Design review of a minibinder against a bacterial DUF3237 family protein

Target sequence: MALPWPHVAAEQEFPAGNRVLLVLPPEFQPLSGGTKYTVRAGGLGALCTVEGAGYFGARILLPSGSHIHGIEAAFDDNSEHGFGVVALYRSGEGTRDLLGLTPMSLARPLRDVVAFRLADPEIVREGFQYWLQVTLTAPEVCLRFVRVVYRSG

Starting binder, 81 residues: DIIEEFKKVDDEKEIVDFLNRLAKYVYKVIDKYKSKEAFEELIKLLKELKKLLKKKKNPKPRDSDFLEFYIERVENYKKEL

Here is the predicted structure of the unmutated complex.
């Protein structure tokens, strides 16, 4: 079984004229019922696990025909060992497709955004759900927010 | 060859870039191949990369824990097949 190994892509900036859909910690729900987590809405906001790793999902609601160019994710990463990542998924009719994945969060003392850009923007289609999956591997790694970068159709 | 490419990587930034690229590969394999054989091959690859990481001049705990996290994640997916 031959598994394709992707090439390292050069960093690219988002096109001018983009809009942003801001996705905040309260919009995320744990993907399993046993996940212990906190959501702080005040100040900078934070989604953190209480212990161990956690997986969280949030739906992206954009009109059909919108062009998703990528995402930016901001973490508060105070861990020497842990990290966070955000995946963009498209789901429909029993399938799930990974459209993109951020690099791992940057460890302290960081407030930098990690991001990915889609070389070919995703055109939002009826009948599919678009959603974010956040992985936080340790309690010292918190998600502050995600920005979905898009254009109107 | 993923193994041979990693053997040539020593700079910390290049190691992190390699690991981020590897995570994308892991997600793609999990989504595309729903077989115990594919997951076993992937786990073997990840474990070998972890061994090679320990032999780098300045191995970082975060990089080793990154690999261990994905090994555990693929093992859990395999159990659910």
């Amino acid at each position: 079984m031959a598994l394709p190994w992707p090439h390292v892509a050069a960093e690219q900036e988002f096109p001018a004229g983009n809009r942003v859909l801001l996705v905040l910690p309260p919009e995320f729900q744990p993907l399993s019922g046993g996940t212990k987590y906190t959501v702080r809405a005040g100040g900078l906001g934070a989604l953190c696990t209480v212990e161990g790793a956690g997986y969280f999902g949030a739906r992206i609601l954009l009109p059909s025909g919108s062009h998703i160019h990528g995402i930016e994710a901001a973490f508060d990463d105070n861990s020497e060992h842990g990290f966070g990542v955000v995946a963009l998924y498209r789901s429909g009719e029993g399938t799930r497709d990974l459209l993109g994945l951020t690099p791992m969060s940057l460890a302290r003392p960081l407030r930098d955004v990690v991001a990915f850009r889609l070389a070919d923007p995703e055109i939002v289609r009826e009948g599919f759900q678009y959603w974010l999956q956040v992985t936080l591997t340790a309690p010292e790694v918190c998600l502050r927010f995600v920005r979905v970068v898009y254009r109107s159709g | 060859d993923i193994i041979e490419e990693f053997k040539k990587v020593d700079d910390e930034k290049e190691i992190v870039d390699f690991l981020n690229r590897l995570a994308k590969y892991v997600y793609k394999v999990i989504d595309k191949y729903k077989s115990k054989e594919a997951f076993e091959e992937l786990i073997k690859l990840l474990k070998e990369l972890k061994k090679l990481l320990k032999k780098k001049k300045n191995p970082k705990p975060r990089d080793s824990d990154f690999l261990e996290f994905y090994i555990e994640r693929v093992e859990n997916y395999k159990k659910e097949l």

The site combined the target's N-terminal loop, a strand surface including Tyr55, Phe83's neighbour Val85, Tyr89 and Leu98, and the loops around Phe83 and Met104. Binder helix 2 ran from target Trp5 across to Leu98 and Leu101, while helix 4 lay against target His81, Phe83 and Tyr55. Every structure and binding outcome here was computed, and nothing was measured. Substitutions always refer to the binder, and the starting design served as the first lead.

The first round tried Tyr27Gln in helix 2, where the tyrosine had packed against target Leu98 and Leu101. With this substitution, predicted binding weakened. The glutamine kept Leu98 and hydrogen-bonded to target Tyr89 but lost Leu101. In this setting, the new bond apparently did not repay the loss of the ring.

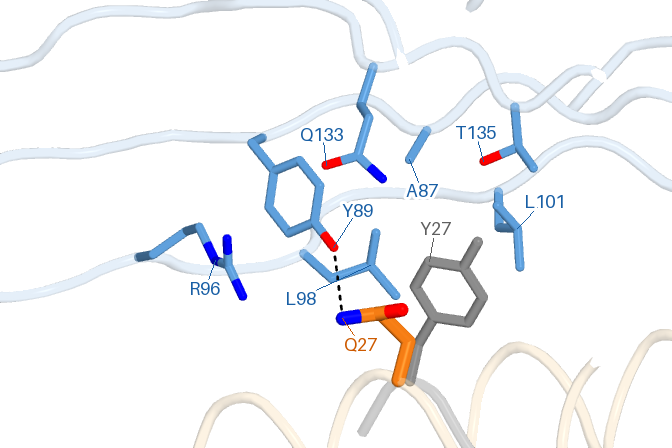
Tyr27Gln near target Tyr89, Leu98 and Leu101, with the old side chain in gray, the new one in orange and target residues in blue. Dashes in these pictures mark polar contacts in a single prediction; the text goes by what most predictions agree on, which may be fewer bonds.

Pro61Ile replaced a helix 4 proline that rested on target His81. The substitution seemed inconsequential for predicted binding. Isoleucine rested on the same histidine, suggesting that either nonpolar side chain could serve, and the proline was retained.

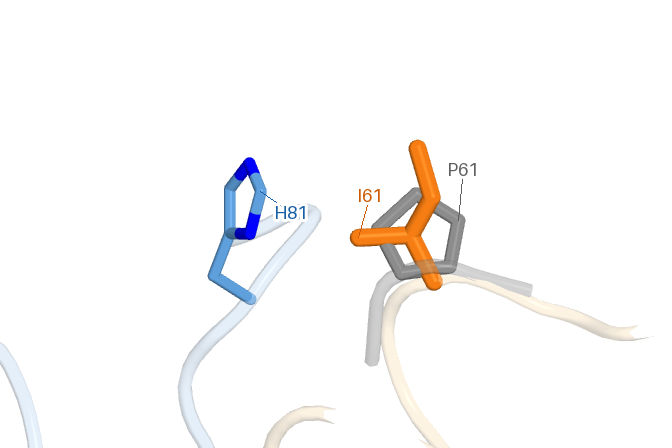
Pro61Ile beside target His81.

Leu19Ala shortened a helix 2 residue that only grazed target Met104. The variant was expected to bind more weakly than the current lead. Alanine grazed Met104 too, so the contacts did not explain the drop. The leucine may have helped support the binder's own fold.

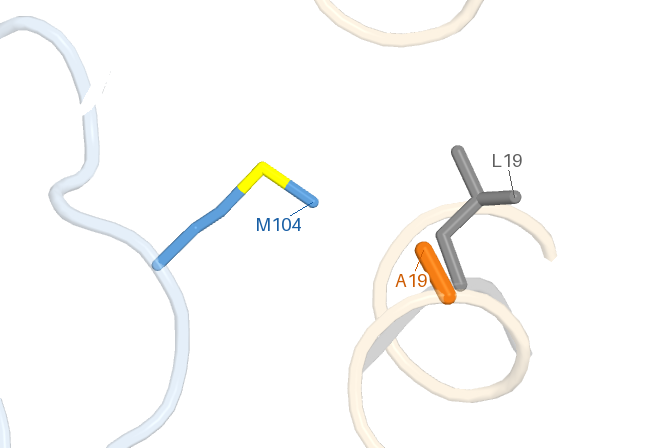
Leu19Ala beside target Met104.

Arg21Trp changed a helix 2 arginine that lay along target Trp5, Pro6, His7 and Val8 and hydrogen-bonded to the Pro6 backbone. Predicted binding held steady, and the arginine stayed. The tryptophan packed on target Pro4 and Trp5, and Trp5 exchanged binder Ile2, Glu5 and Leu22 for Val9. The new packing may have roughly balanced what was lost.

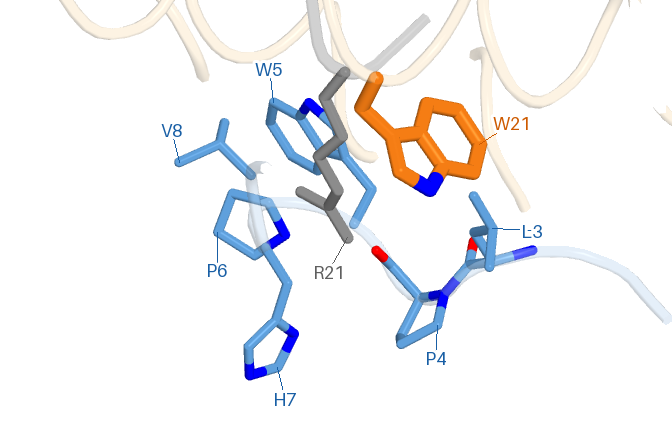
Arg21Trp against target residues Leu3 through Val8.

The next round combined Tyr27Gln + Ala38Ser + Asp65Gly. Tyr27 had covered target Leu98 and Leu101, Ala38 in helix 3 had brushed target Met1, and Asp65 in helix 4 had packed on and hydrogen-bonded to target His81. The combination appeared favorable to predicted binding and became the current lead. Gln27 again bonded to target Tyr89, Ser38 made no lasting contact, and Gly65 scarcely reached His81. Binder Arg73 gained a hydrogen bond to target Tyr55. Since Tyr27Gln alone had fared worse, the gain probably depended on one or both companions, whose effects were not separated.

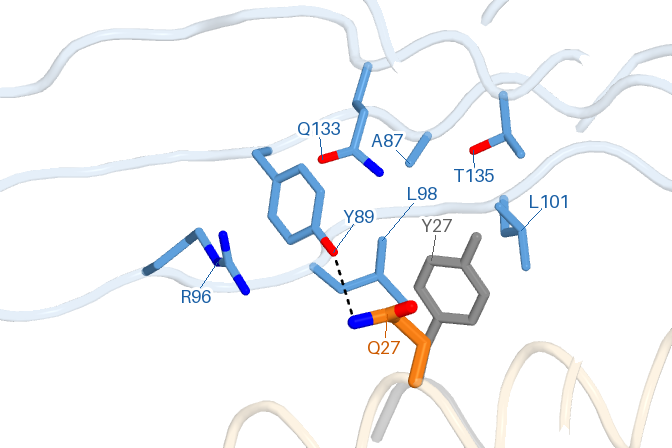
Tyr27Gln among target Tyr89, Arg96, Leu98 and Leu101.

Arg21Lys + Arg62Gln altered both main helices. Arg21 had held the target's N-terminal loop, while Arg62 had formed a salt bridge with target Asp77 and hydrogen bonds to the backbone of Ser79, Glu80 and Gly82. The variant was expected to bind far more weakly than the current lead. It could not be placed reliably on the target, leaving no new contacts to interpret. Glutamine lacks the charge and reach of Arg62, a plausible cause, though Lys21 may have contributed.

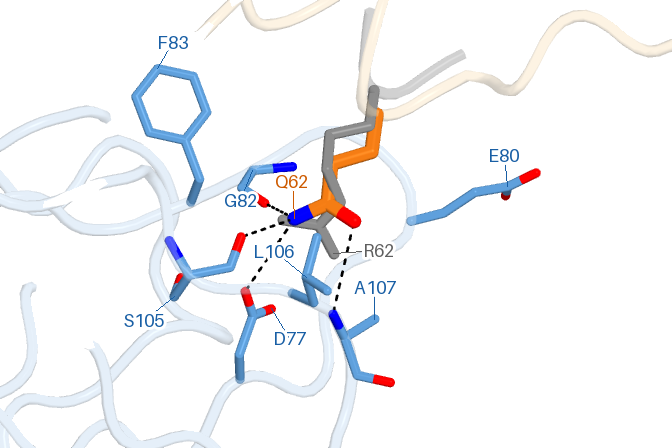
Arg62Gln near target Asp77, Glu80 and Gly82.

Phe66Glu put an acid where a helix 4 ring had packed on target Phe83 and Met104. With it, predicted binding weakened sharply. Again, no trustworthy bound arrangement emerged. Burying a carboxylate against these hydrophobic side chains would probably have been costly.

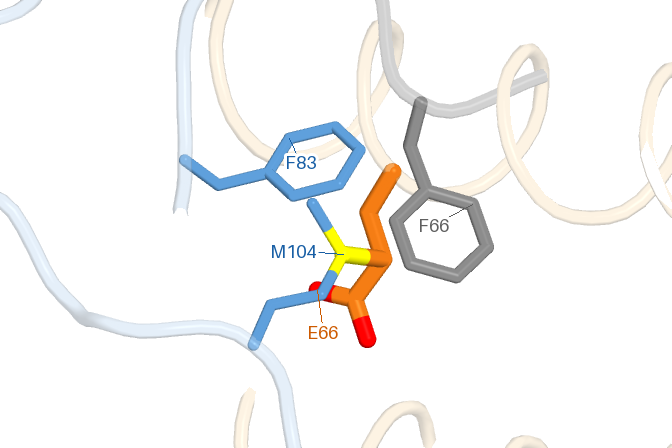
Phe66Glu beside target Phe83 and Met104.

Lys24Ile replaced a helix 2 lysine that leaned on target Leu101. It seemed favorable to modelled binding and was carried into the current lead. Isoleucine kept Leu101 and also reached target Pro6. A branched hydrocarbon likely filled the space between these nonpolar residues better than a flexible, charged chain.

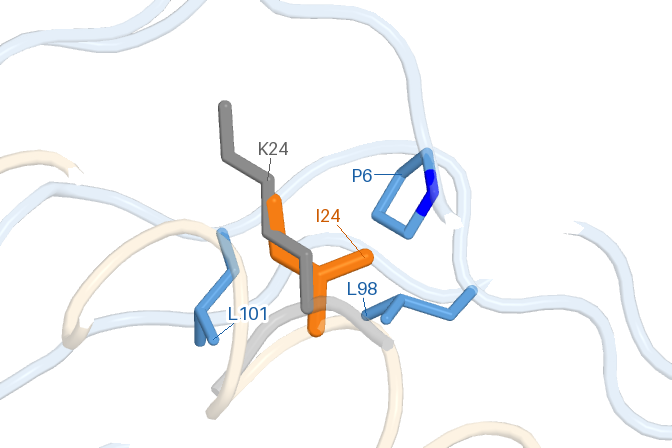
Lys24Ile near target Pro6, Leu98 and Leu101.

Phe66Leu returned to the ring lying on target Phe83 and Met104. The variant was predicted to bind on par with the current lead and was not adopted. Leucine kept both contacts, although binder Val16 replaced Leu19 against Met104 and binder Tyr70 left Phe83. The position apparently needed hydrophobic bulk without requiring an aromatic ring.

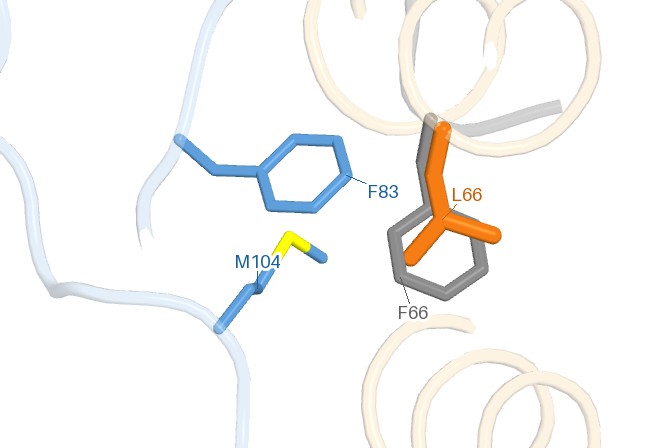
Phe66Leu beside target Phe83 and Met104.

Phe66Tyr added a hydroxyl to that same ring against target Phe83 and Met104. Predicted binding fell steeply. Tyrosine still touched both residues, so the contacts alone gave no explanation. Taken with the glutamate and leucine results, this suggested a snug, nonpolar spot that had no room or partner for a polar group.

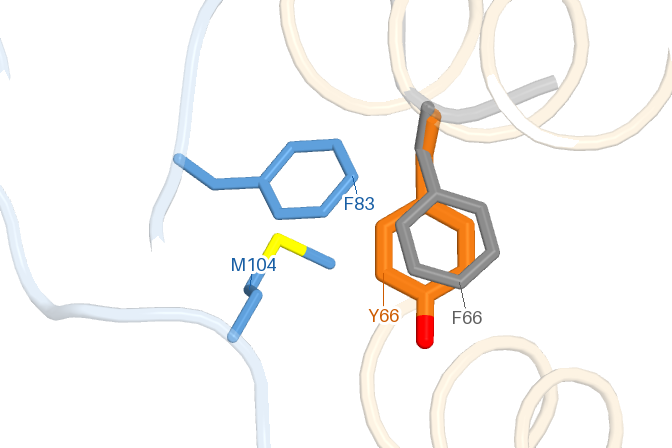
Phe66Tyr beside target Phe83 and Met104.

In Ile24Leu + Phe69Tyr, the original isoleucine had bridged target Pro6 and Leu101, and the helix 4 phenylalanine had sat on target Tyr55, Phe83, Thr135 and Thr137. The pair appeared strongly unfavorable to predicted binding. Leu24 lost Pro6 and only skimmed target Leu98 and Leu101. Tyr69 kept its packing and added a hydrogen bond to Thr135. Looser packing at 24 or the cost of burying a hydroxyl at 69 could each have been responsible.

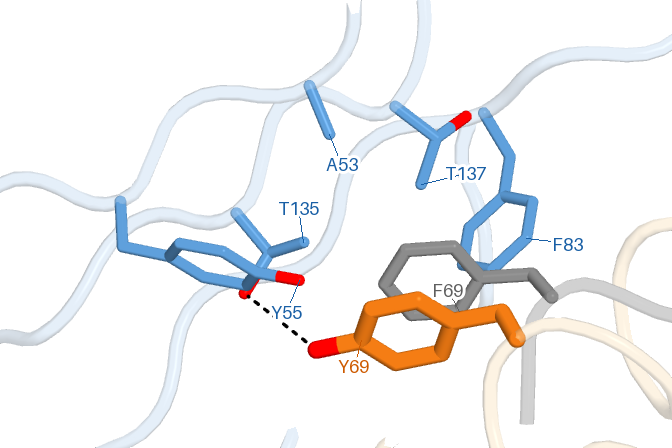
Phe69Tyr among target Ala53, Tyr55, Phe83, Thr135 and Thr137.

Lys28Leu + Tyr33Leu changed the later part of helix 2, where the lysine had barely reached target Leu3 and Leu98 and the tyrosine had packed on Leu3. The variant was expected to bind more strongly and became the current lead. Leu28 packed on Leu98, and Leu33 kept Leu3. Binder Lys32 gained a salt bridge with target Asp97, and binder Pro61 and Arg73 gained hydrogen bonds to target His81 and Gln133, respectively. Closer hydrophobic packing may have settled the whole helix, but neither substitution was tested alone.

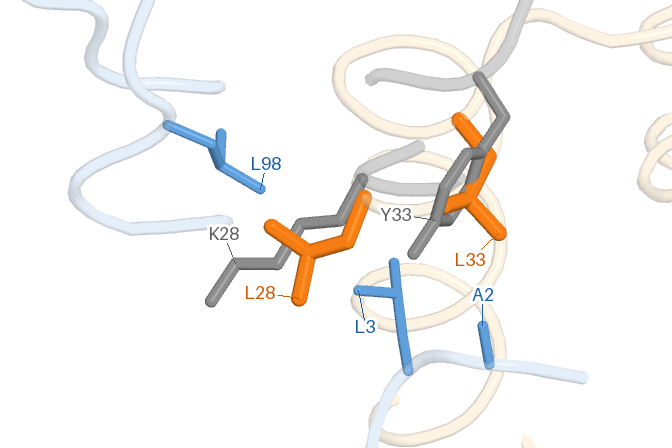
Tyr33Leu and Lys28Leu near target Ala2, Leu3 and Leu98.

Arg21Tyr + Leu28Val replaced the arginine that met target Trp5, Pro6 and Val8 and the leucine that covered target Leu98. With this pair, computed binding weakened. Tyr21 kept Trp5 and Val8 but lost the Pro6 backbone bond, and Val28 had no stable target contact. Because tryptophan had been tolerated at 21 without that bond, the shorter valine was a reasonable suspect, though an unproven one.

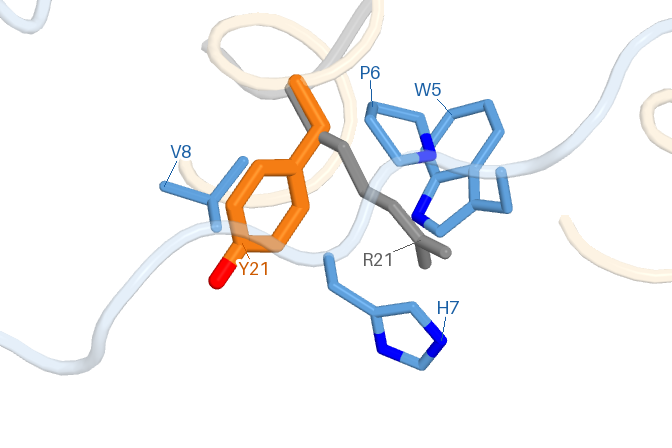
Arg21Tyr against target Trp5, Pro6, His7 and Val8.

Leu67Phe enlarged a helix 4 residue that had no consistent contact with the target. The substitution seemed favorable to predicted binding and joined the current lead. Phenylalanine did not engage the target either, and binder Arg62 lost its packing on target Met104, so the contacts did not account for the gain. Better packing within the binder was one possibility.

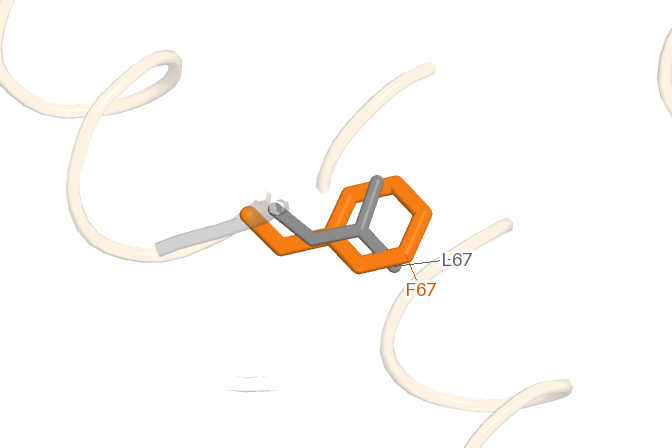
Leu67Phe, with no target residue close enough to be drawn.

Glu41Lys reversed the charge of a helix 3 residue that made only glancing contact with target Met1. The variant was expected to bind about as well as the current lead, which kept its glutamate. Lysine found no steady partner, and the position was probably too peripheral for its charge to matter.

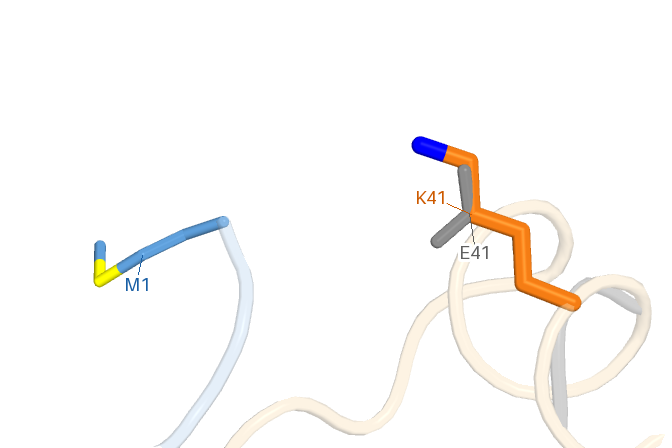
Glu41Lys near target Met1.

Arg62Asn + Phe69Ile changed the arginine paired with target Asp77 and the ring resting on target Ala53, Tyr55, Phe83, Thr135 and Thr137. Predicted binding weakened greatly. Asn62 kept the backbone bond with target Glu80 and touched His81, but lost the salt bridge and the bonds to Ser79 and Gly82. Ile69 reached only Thr137, and binder Leu28 and Asp31 lost target Leu98 and Tyr89, respectively. Both smaller side chains gave up much of their hold, and either could have driven the decline.

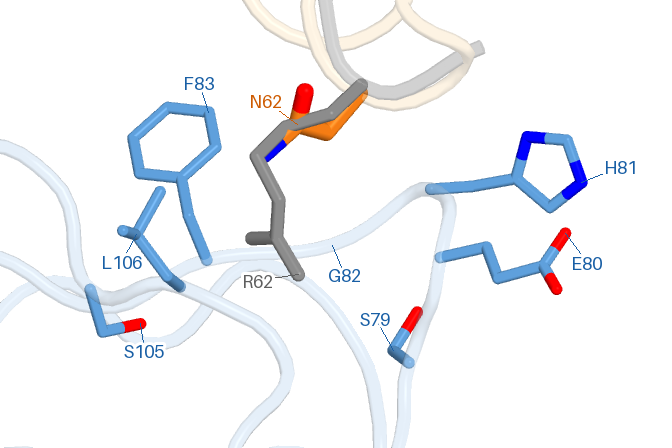
Arg62Asn near target Ser79, Glu80, His81 and Gly82.

Lys50Gln removed a charge from a helix 3 position without regular target contact. It appeared inconsequential for predicted binding and was not kept. Glutamine also stayed clear of the target, as might be expected away from the interface.

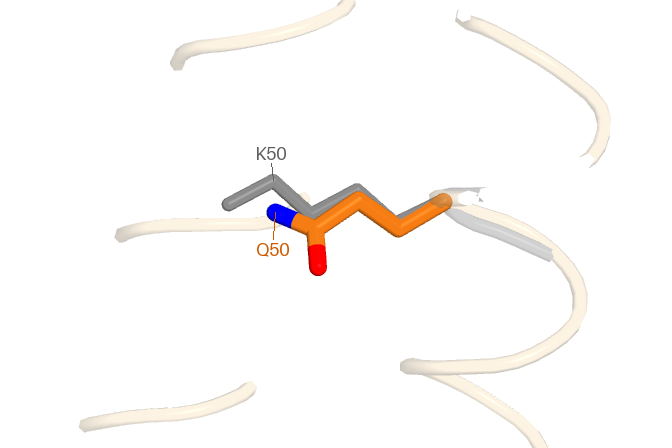
Lys50Gln, with no target residue close enough to be drawn.

The best design overall was the lead established by Leu67Phe, carrying Lys24Ile + Tyr27Gln + Lys28Leu + Tyr33Leu + Ala38Ser + Asp65Gly + Leu67Phe. It was predicted to bind far better than the starting design, with a confidently modelled interface.

Final sequence: DIIEEFKKVDDEKEIVDFLNRLAIYVQLVIDKLKSKESFEELIKLLKELKKLLKKKKNPKPRDSGFFEFYIERVENYKKEL

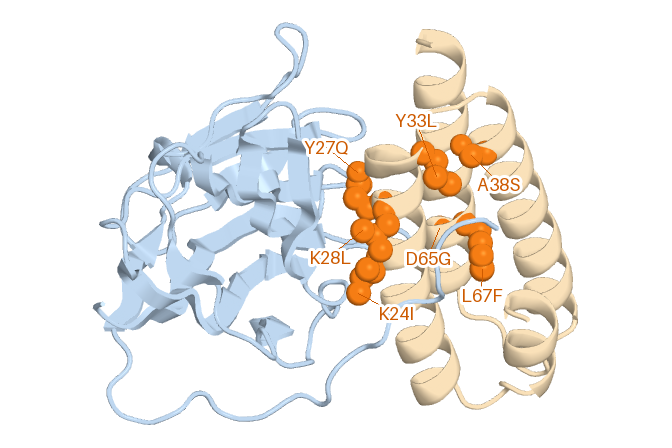
The whole final complex, with the target in pale blue, the binder in pale orange and side chains that differ from the start as orange spheres.

The predictions favored a binder that gripped this target with helices 2 and 4. Along helix 2, they favored nonpolar side chains that reached the target's hydrophobic residues: Ile24 against Pro6 and Leu101 and, as a pair, Leu28 against Leu98 and Leu33 against Leu3. Binder Phe18, Arg21, Leu22 and Tyr25 surrounded target Trp5, with tryptophan an acceptable alternative at 21. At the polar edge, binder Gln27, Asp31 and Lys32 met target Tyr89, Arg96 and Asp97, though Gln27 was favored only alongside Ser38 and Gly65.

On helix 4, the predictions favored phenylalanine or leucine at 66 against target Phe83 and Met104, and phenylalanine at 67 away from the interface. They also supported keeping Arg62 for target Asp77 and the nearby loop backbone, and Phe69 for the surface around target Tyr55, although those two were only ever changed in pairs. The substitutions to avoid were glutamate or tyrosine at 66, alanine at 19 and, more tentatively, shorter side chains at 28, 62 or 69. Charge changes at 41 and 50 offered no predicted benefit.